Mutating a nanobody against protein-export protein SecB

The target was protein-export protein SecB from Rhodospirillaceae: MSQDTPAAGADRARPQAPLMISHQYTKDLSFEAPNTPQIFTQFTKQPEISINVDVKVEPVQENVFEVILHFEVDSRIGDTVAFLVELKYAAVVSVHVPEEHVRPMLLIEVPHLLFPYARNILSDTTRDAGFPPLMLQPLDFAAMYRNRFQAAQAQGPEDAPPVGHA

The starting nanobody, numbered sequentially along its chain, was: QVQLVESGGGLVQAGGSLRLSCAASGSIESYGIMGWYRQAPGKQRELVATIITPSLTNYADSVKGRFTISRDNAKNTVYLQMNSLKPEDTAVYYCRHENLGLRNFADYWGQGTQVTVSS

A model of the two together, with the target as the first chain:
Amino acid sequence: MSQDTPAAGADRARPQAPLMISHQYTKDLSFEAPNTPQIFTQFTKQPEISINVDVKVEPVQENVFEVILHFEVDSRIGDTVAFLVELKYAAVVSVHVPEEHVRPMLLIEVPHLLFPYARNILSDTTRDAGFPPLMLQPLDFAAMYRNRFQAAQAQGPEDAPPVGHA
Amino acid sequence: QVQLVESGGGLVQAGGSLRLSCAASGSIESYGIMGWYRQAPGKQRELVATIITPSLTNYADSVKGRFTISRDNAKNTVYLQMNSLKPEDTAVYYCRHENLGLRNFADYWGQGTQVTVSS
């Protein structure tokens, strides 16, 4: 009711919001438990969980990107695989910020927004598959971004870009 | 691995123009930011221009209005059109591709192409 009172409609040309999410979805989800049912007899030992996380970005159109939060999870008891799960959780976003702010928007802010949903999917998938639910701790995407910048500078010592990795 | 190969450098008189090109020699696995950096003798390497998409570009103040960056995604090639060149533009120009993934932290750099602007 109150929103229909003021402006000349919702479709303003400019300025756009700095970040808008138009779609949010599971792009890929797979689960394997190759050593069932025998693996269940080994759950007196605590499993070792290895988690690889990446953020990938694909252009869709001008100022519009697909941001993909990609998890690869490997759970083992000793040398024996308990389960493997891969999740690609994605969003289509439009960005309207200066170029130097686009990378942190796509690699920090969007992954931060997507993470709770991906965490829940991983928890539900592992629980429904008969395993203790996988409960990821919060990830510090800003720190992961900064570590990438730090490693890139070490690779090229004479290479100290004036603006660094944004 | 992927190597970036620059071309188009050379000697030019002040006020002249050059067009630099940079092409990838292999497959680049992820989309990235492409850019040009330069290093003059005795100075640190500095940003010249970057491009994500044609409307998402950034330029160093010293080159705004004179240089134009563009890219051809089908060819994995980035270009730098340099107009109204000045002696202070003399440097080795390096191409860069910076992946937009967090897990892959390695950037790709070219070997550089010399640009010399005579007064």
């Amino acid at each position: 009711m109150s929103q229909d009172t003021p402006a000349a409609g919702a479709d303003r040309a400019r300025p756009q919001a700095p970040l808008m999410i138009s779609h949010q979805y599971t792009k890929d989800l797979s689960f394997e438990a190759p050593n069932t049912p025998q693996i269940f007899t080994q759950f007196t030992k605590q499993p070792e969980i290895s988690i690889n996380v990446d953020v990938k970005v694909e252009p869709v159109q001008e100022n519009v990107f697909e941001v993909i939060l990609h998890f690869e999870v490997d759970s083992r008891i000793g040398d024996t695989v308990a389960f493997l799960v891969e999740l690609k959780y994605a969003a289509v976003v439009s960005v309207h910020v200066p170029e130097e702010h686009v990378r942190p928007m796509l690699l920090i802010e969007v992954p931060h927004l997507l993470f709770p949903y991906a965490r829940n999917i991983l928890s539900d998938t592992t629980r429904d598959a008969g395993f203790p639910p996988l409960m990821l701790q919060p990830l510090d995407f800003a720190a992961m971004y900064r570590n990438r910048f730090q490693a890139a500078q070490a690779q090229g010592p004479e290479d100290a870009p004036p603006v660094g990795h944004a | 691995q992927v190597q970036l190969v620059e071309s188009g450098g050379g000697l030019v008189q002040a006020g002249g123009s050059l067009r630099l090109s940079c092409a990838a020699s292999g497959s680049i696995e992820s989309y990235g930011i492409m850019g040009w950096y330069r290093q003059a003798p005795g100075k640190q390497r500095e940003l010249v221009a970057t491009i994500i998409t044609p409307s998402l570009t950034n330029y160093a103040d010293s080159v705004k209005g004179r240089f134009t960056i563009s890219r051809d995604n089908a060819k994995n090639t980035v270009y730098l059109q340099m107009n109204s060149l000045k002696p202070e533009d003399t440097a080795v120009y390096y191409c860069r591709h910076e992946n937009l993934g967090l897990r892959n932290f390695a950037d790709y750099w070219g070997q550089g192409t010399q640009v010399t602007v005579s007064s």

All structures and binding outcomes described here were computed rather than measured.

The first variant carried S55K, which was predicted to impair engagement with the target. In the parent, S55 in CDR2 hydrogen-bonded to target E62 and N63. The variant could not be placed reliably. Although lysine complements glutamate in charge, it was probably too long to reproduce serine's close-range bonds.

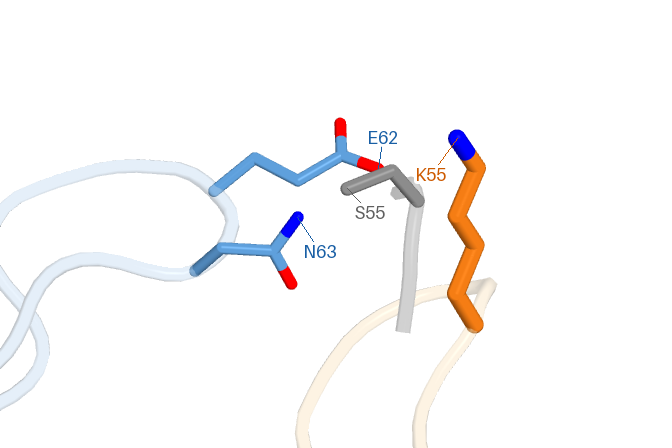
S55K near target E62 and N63, with the old side chain gray, the new one orange and target residues blue. Throughout, dashed lines are the polar contacts of just the one model drawn; some don't hold up in repeat predictions, and the text doesn't count them.

Against the parent, the F105Y variant was predicted to be the stronger binder. This CDR3 ring had rested on target R148; as tyrosine it lay against target D54 and K56 and hydrogen-bonded to D54. The added hydroxyl plausibly gave it a polar anchor on that strand. This variant became the parent.

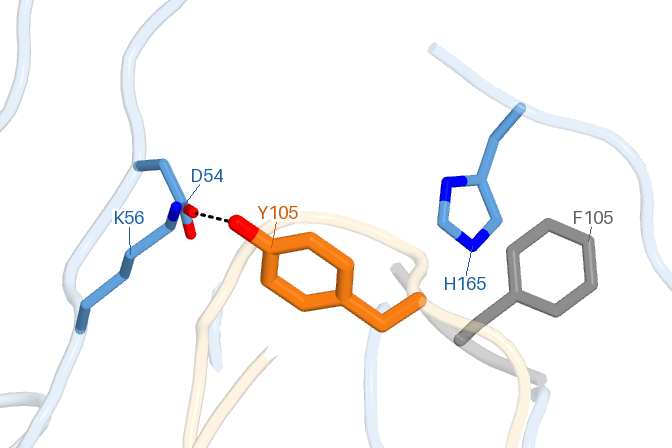
F105Y near target D54, K56 and H165, with the old binder laid onto the new pose.

With E29M, binding was expected to diminish. Neither side chain at this CDR1 position touched the target steadily. Elsewhere, binder L100 lost its packing on target R103 while binder N104 gained a backbone hydrogen bond to target D54, changes that did not clearly explain the result.

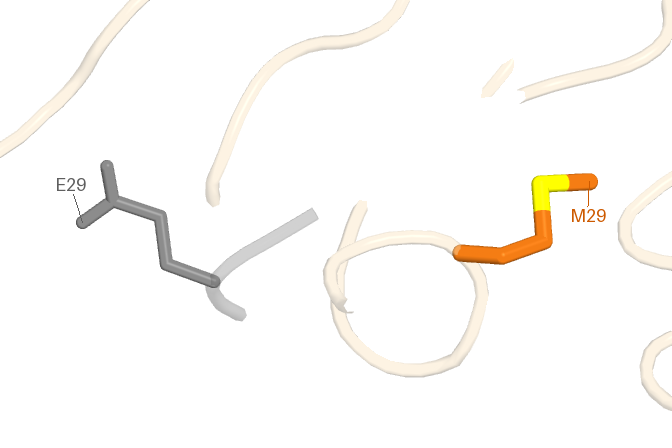
E29M, with the old binder laid onto the new pose and no target residue close enough to draw.

For I52N with Y105R, the computed verdict was a large loss. I52 in CDR2 had nestled against target F65, E99 and V102, while binder Y105 had bonded to target D54. No dependable complex emerged. Putting an amide in a largely nonpolar patch and removing the ring could each have contributed.

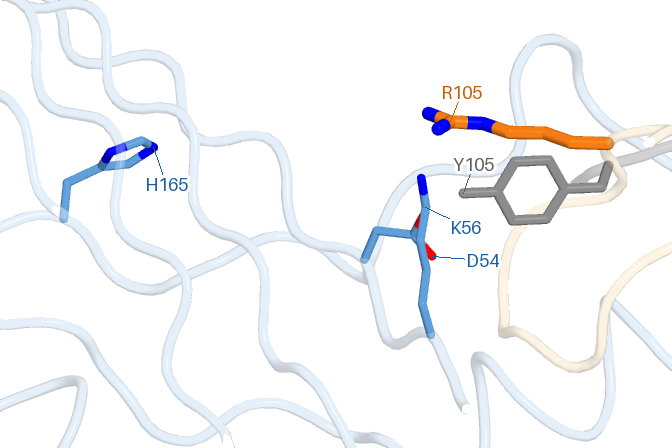
Y105R near target D54, K56 and H165.

Y31F with A106E made predicted binding about the same, and the parent was retained. In CDR1, F31 kept tyrosine's contact with target P59 and also reached F65. Position 106 in CDR3 had no steady partner before or after, but neighbouring binder D107 lost its salt bridge to target R148.

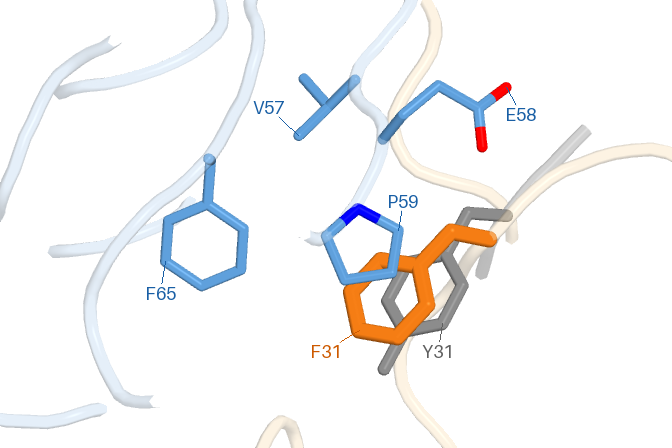
Y31F near target V57, E58, P59 and F65.

The modelled verdict on Y31L with R96W was greatly reduced binding. Binder Y31 had leaned on target P59, whereas R96 in CDR3 only grazed target A152. The variant had no trustworthy placement, leaving both the lost ring and the bulky new tryptophan as possible causes.

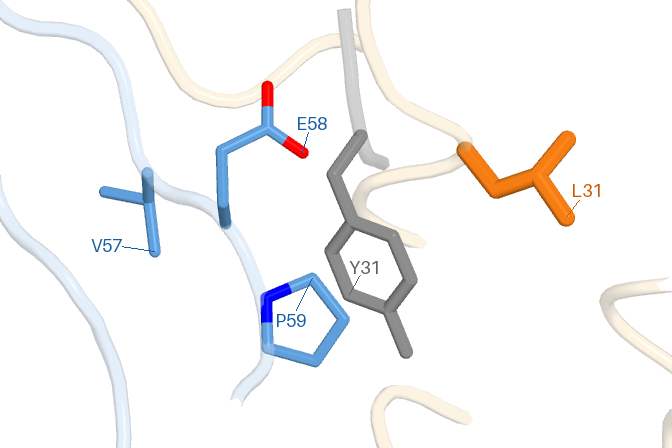
Y31L near target V57, E58 and P59, with the variant laid onto the parent's pose.

When the binder took on R103N, its predicted engagement was roughly preserved, and the parent stayed. The CDR3 arginine had packed against target D54 and formed a salt bridge with target E72. Asparagine kept only the backbone hydrogen bond to D54, suggesting that the salt bridge was dispensable.

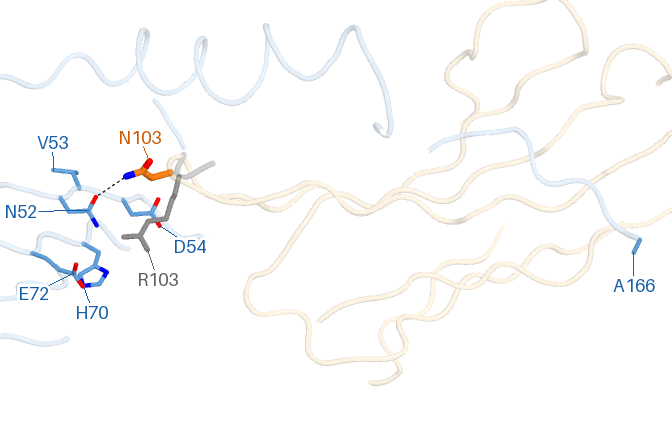
Binder R103N near target V53, D54, H70 and E72.

The variant combining T50N and Y105K was modelled as a far weaker binder than the parent. T50 in CDR2 had hydrogen-bonded to target E99, and binder Y105 to target D54. Both replacements can donate hydrogen bonds, but no convincing arrangement was found, so shape probably mattered at one or both sites.

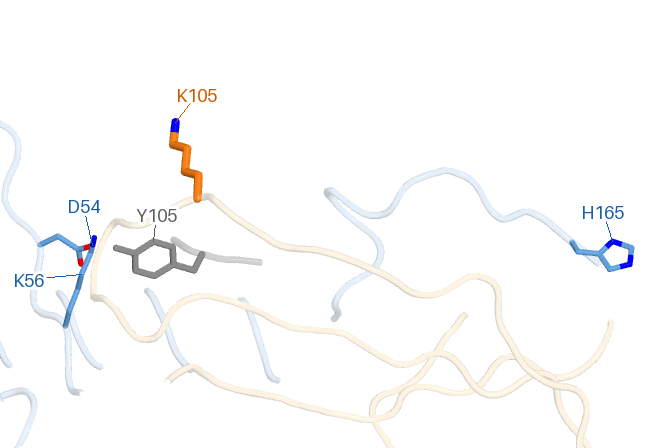
Y105K near target D54, K56 and H165.

Given Y31M, binding was expected to weaken. Methionine touched target V57 and F65 as well as tyrosine's partner P59, yet binder T53 and S55 each lost a hydrogen bond to target E62. The flexible side chain may have gained its packing at the expense of CDR2.

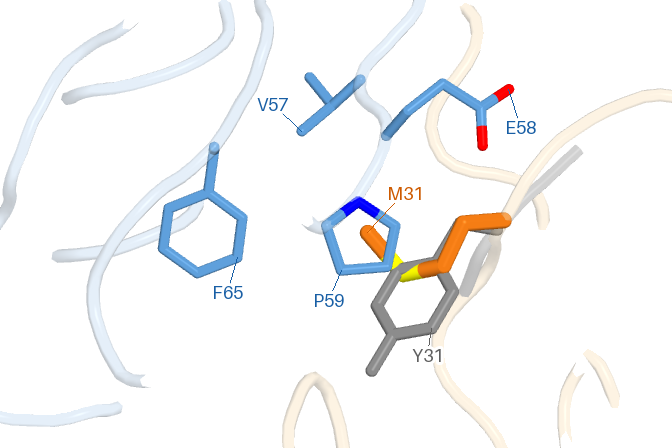
Y31M near target V57, E58, P59 and F65.

N58L with G101S came out as a large predicted loss. N58 in CDR2 had lain against target E99, and the backbone of G101 in CDR3 had bonded to target R148. The variant's position was uncertain. Leucine may have suited the acidic neighbour poorly, or serine may have disturbed the loop.

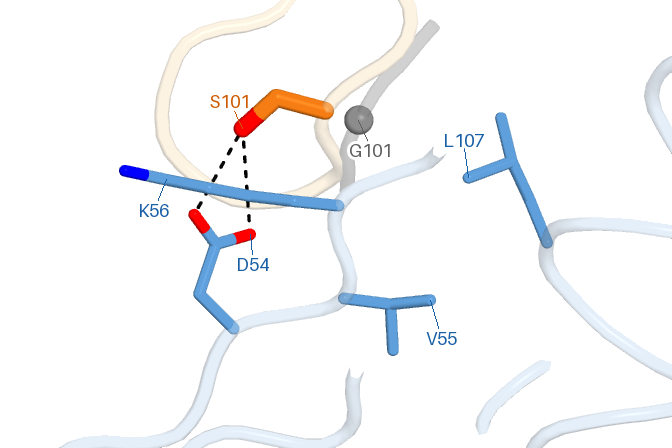
G101S near target D54, V55, K56 and L107.

I33F with L100N made computed binding much weaker. I33 in CDR1 and L100 in CDR3 had both pressed against target R103, with L100 also covering target V57. No reliable structure resulted. Crowding by the larger ring and loss of leucine's nonpolar surface were both plausible explanations.

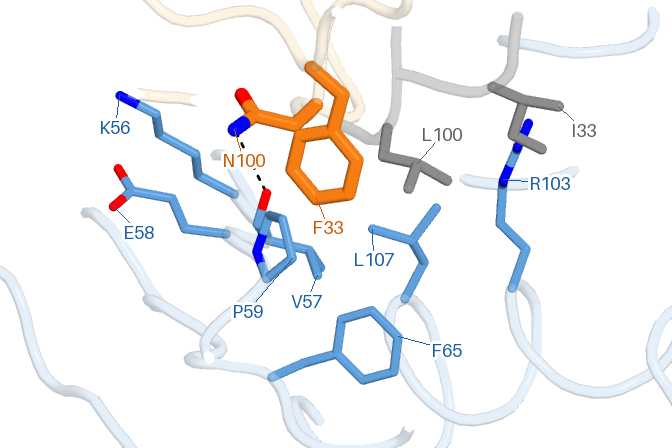
I33F and L100N near target V57, P59, F65 and R103.

The prediction for L100R with L102W was sharply reduced binding. L102 in CDR3 had made backbone hydrogen bonds to target D54 and V55 while tucking among V55, L107, M144 and Y145. The variant could not be seated with confidence. Tryptophan may have overfilled that pocket, and arginine replacing binder L100 may have been repelled by target R103.

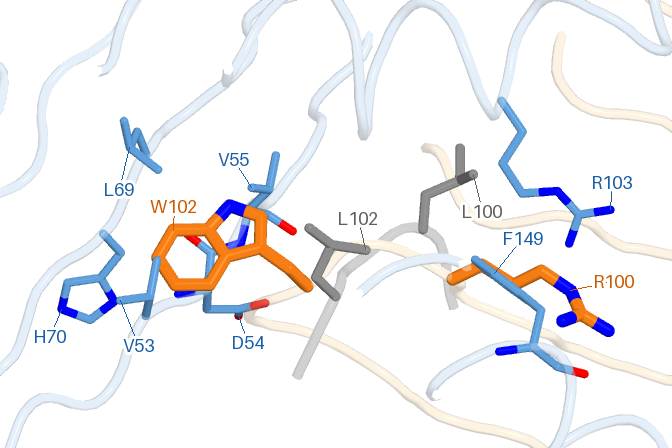
L100R and L102W near target D54, V55, R103 and F149, with the variant laid onto the parent's pose.

With Y31F alone, engagement was predicted to be enhanced, and this variant became the parent. Both rings rested on target P59, so the contacts offered little explanation, though shedding the hydroxyl may have suited the nonpolar surroundings. The result suggested that A106E had offset this benefit in the earlier pairing.

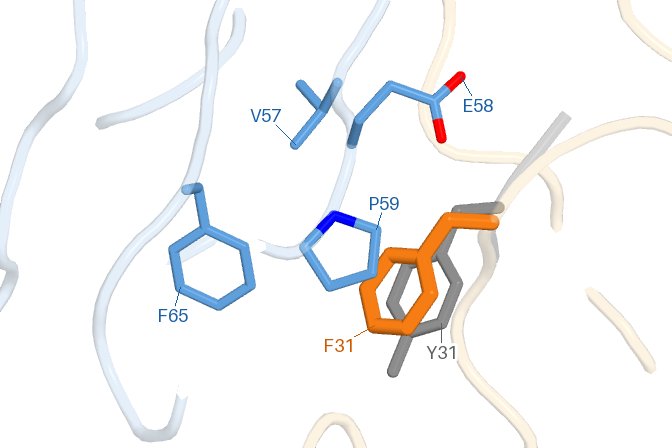
Y31F beside target V57, E58, P59 and F65.

The variant with G101V and R103Q was computed to bind more strongly than the parent. Binder V101 gave up glycine's backbone bond to target R148 and packed against target K56. Binder Q103 kept the contacts with target D54, and added a backbone bond to R148 and packing on M144. The extra packing probably helped, although neither mutation was tested alone. Both were carried forward.

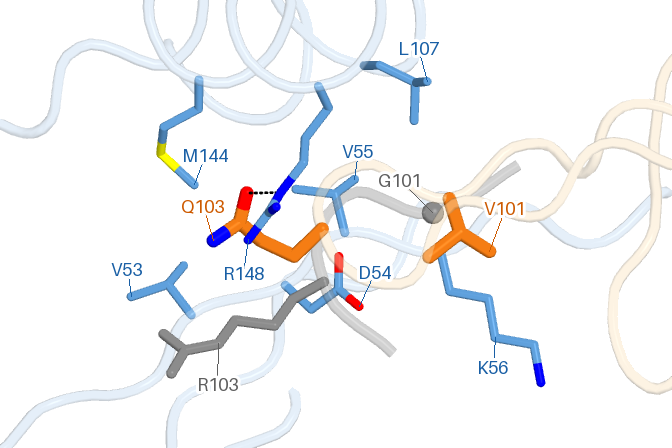
G101V and R103Q near target D54, K56, M144 and R148.

Given F31Y with I52L, binding was expected to fall steeply. Binder Y31 kept target P59 but lost F65, which F31 touched in this parent. Binder L52 kept target F65 and V102 but lost E99. The reversion undid an earlier gain, and leucine's different branching may have added to the cost.

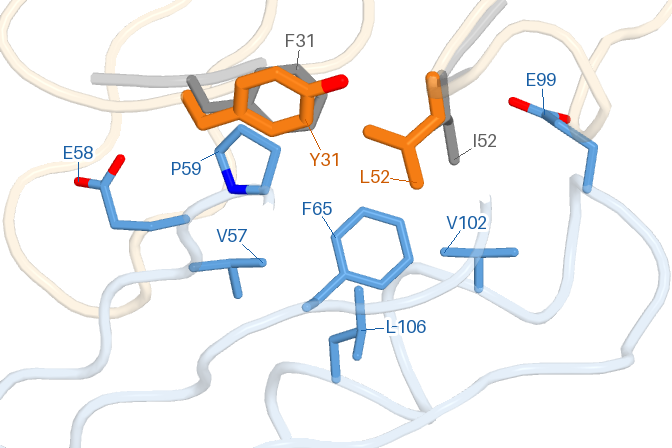
F31Y and I52L near target P59, F65, E99 and V102.

For L56V, the predicted verdict was a large loss. L56 in CDR2 had covered target F65 and V102, whereas valine touched only target E99. The shorter side chain apparently could not reach the hydrophobic patch.

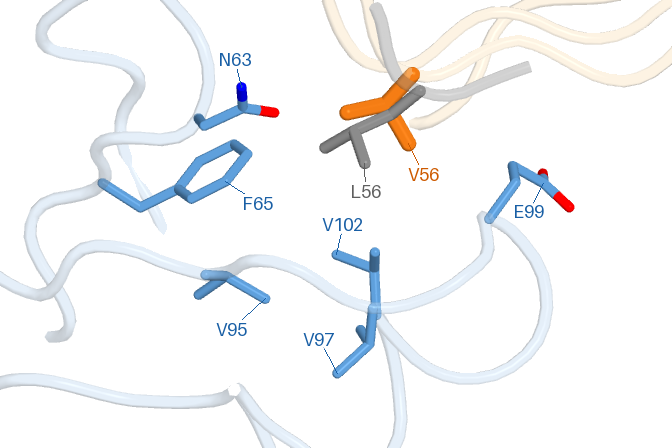
L56V near target N63, F65, E99 and V102.

The best design combined Y31F, G101V, R103Q and F105Y. It was predicted to bind far better than the start, with moderate confidence in its modelled interface.

Its sequence was: QVQLVESGGGLVQAGGSLRLSCAASGSIESFGIMGWYRQAPGKQRELVATIITPSLTNYADSVKGRFTISRDNAKNTVYLQMNSLKPEDTAVYYCRHENLVLQNYADYWGQGTQVTVSS

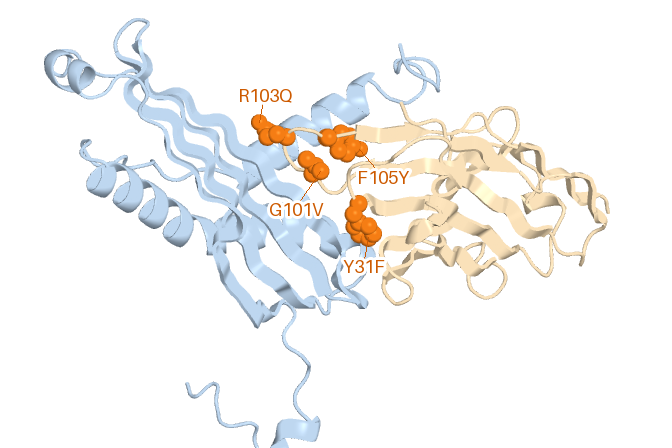
The final complex, with the target pale blue, the binder pale orange and the mutated side chains as orange spheres.

The predictions favored closely fitted nonpolar side chains around target P59, F65 and V102: phenylalanine at binder position 31, isoleucine at 52 and leucine at 56. Beside these, they favored small hydroxyl-bearing residues, with binder T50 bonding to target E99 and binder T53 and S55 to target E62.

In CDR3, the favored arrangement paired the backbones of binder L100 and L102 with target V57 and V55, with the leucine side chains reaching the target's helices. Valine at 101 and glutamine at 103 helped as a pair. Tyrosine was preferred to phenylalanine at 105, though it finally lay against target F149 and A152, so its earlier bond to D54 may not have been essential.

The clearest binder changes to avoid were shortening L56, lysine at 55, and methionine at 29 or 31. Variants that replaced I52, L100 or Y105 with an amide or a basic side chain also fared much worse in the predictions, but each carried a pair of mutations, so those warnings were less certain for any single position.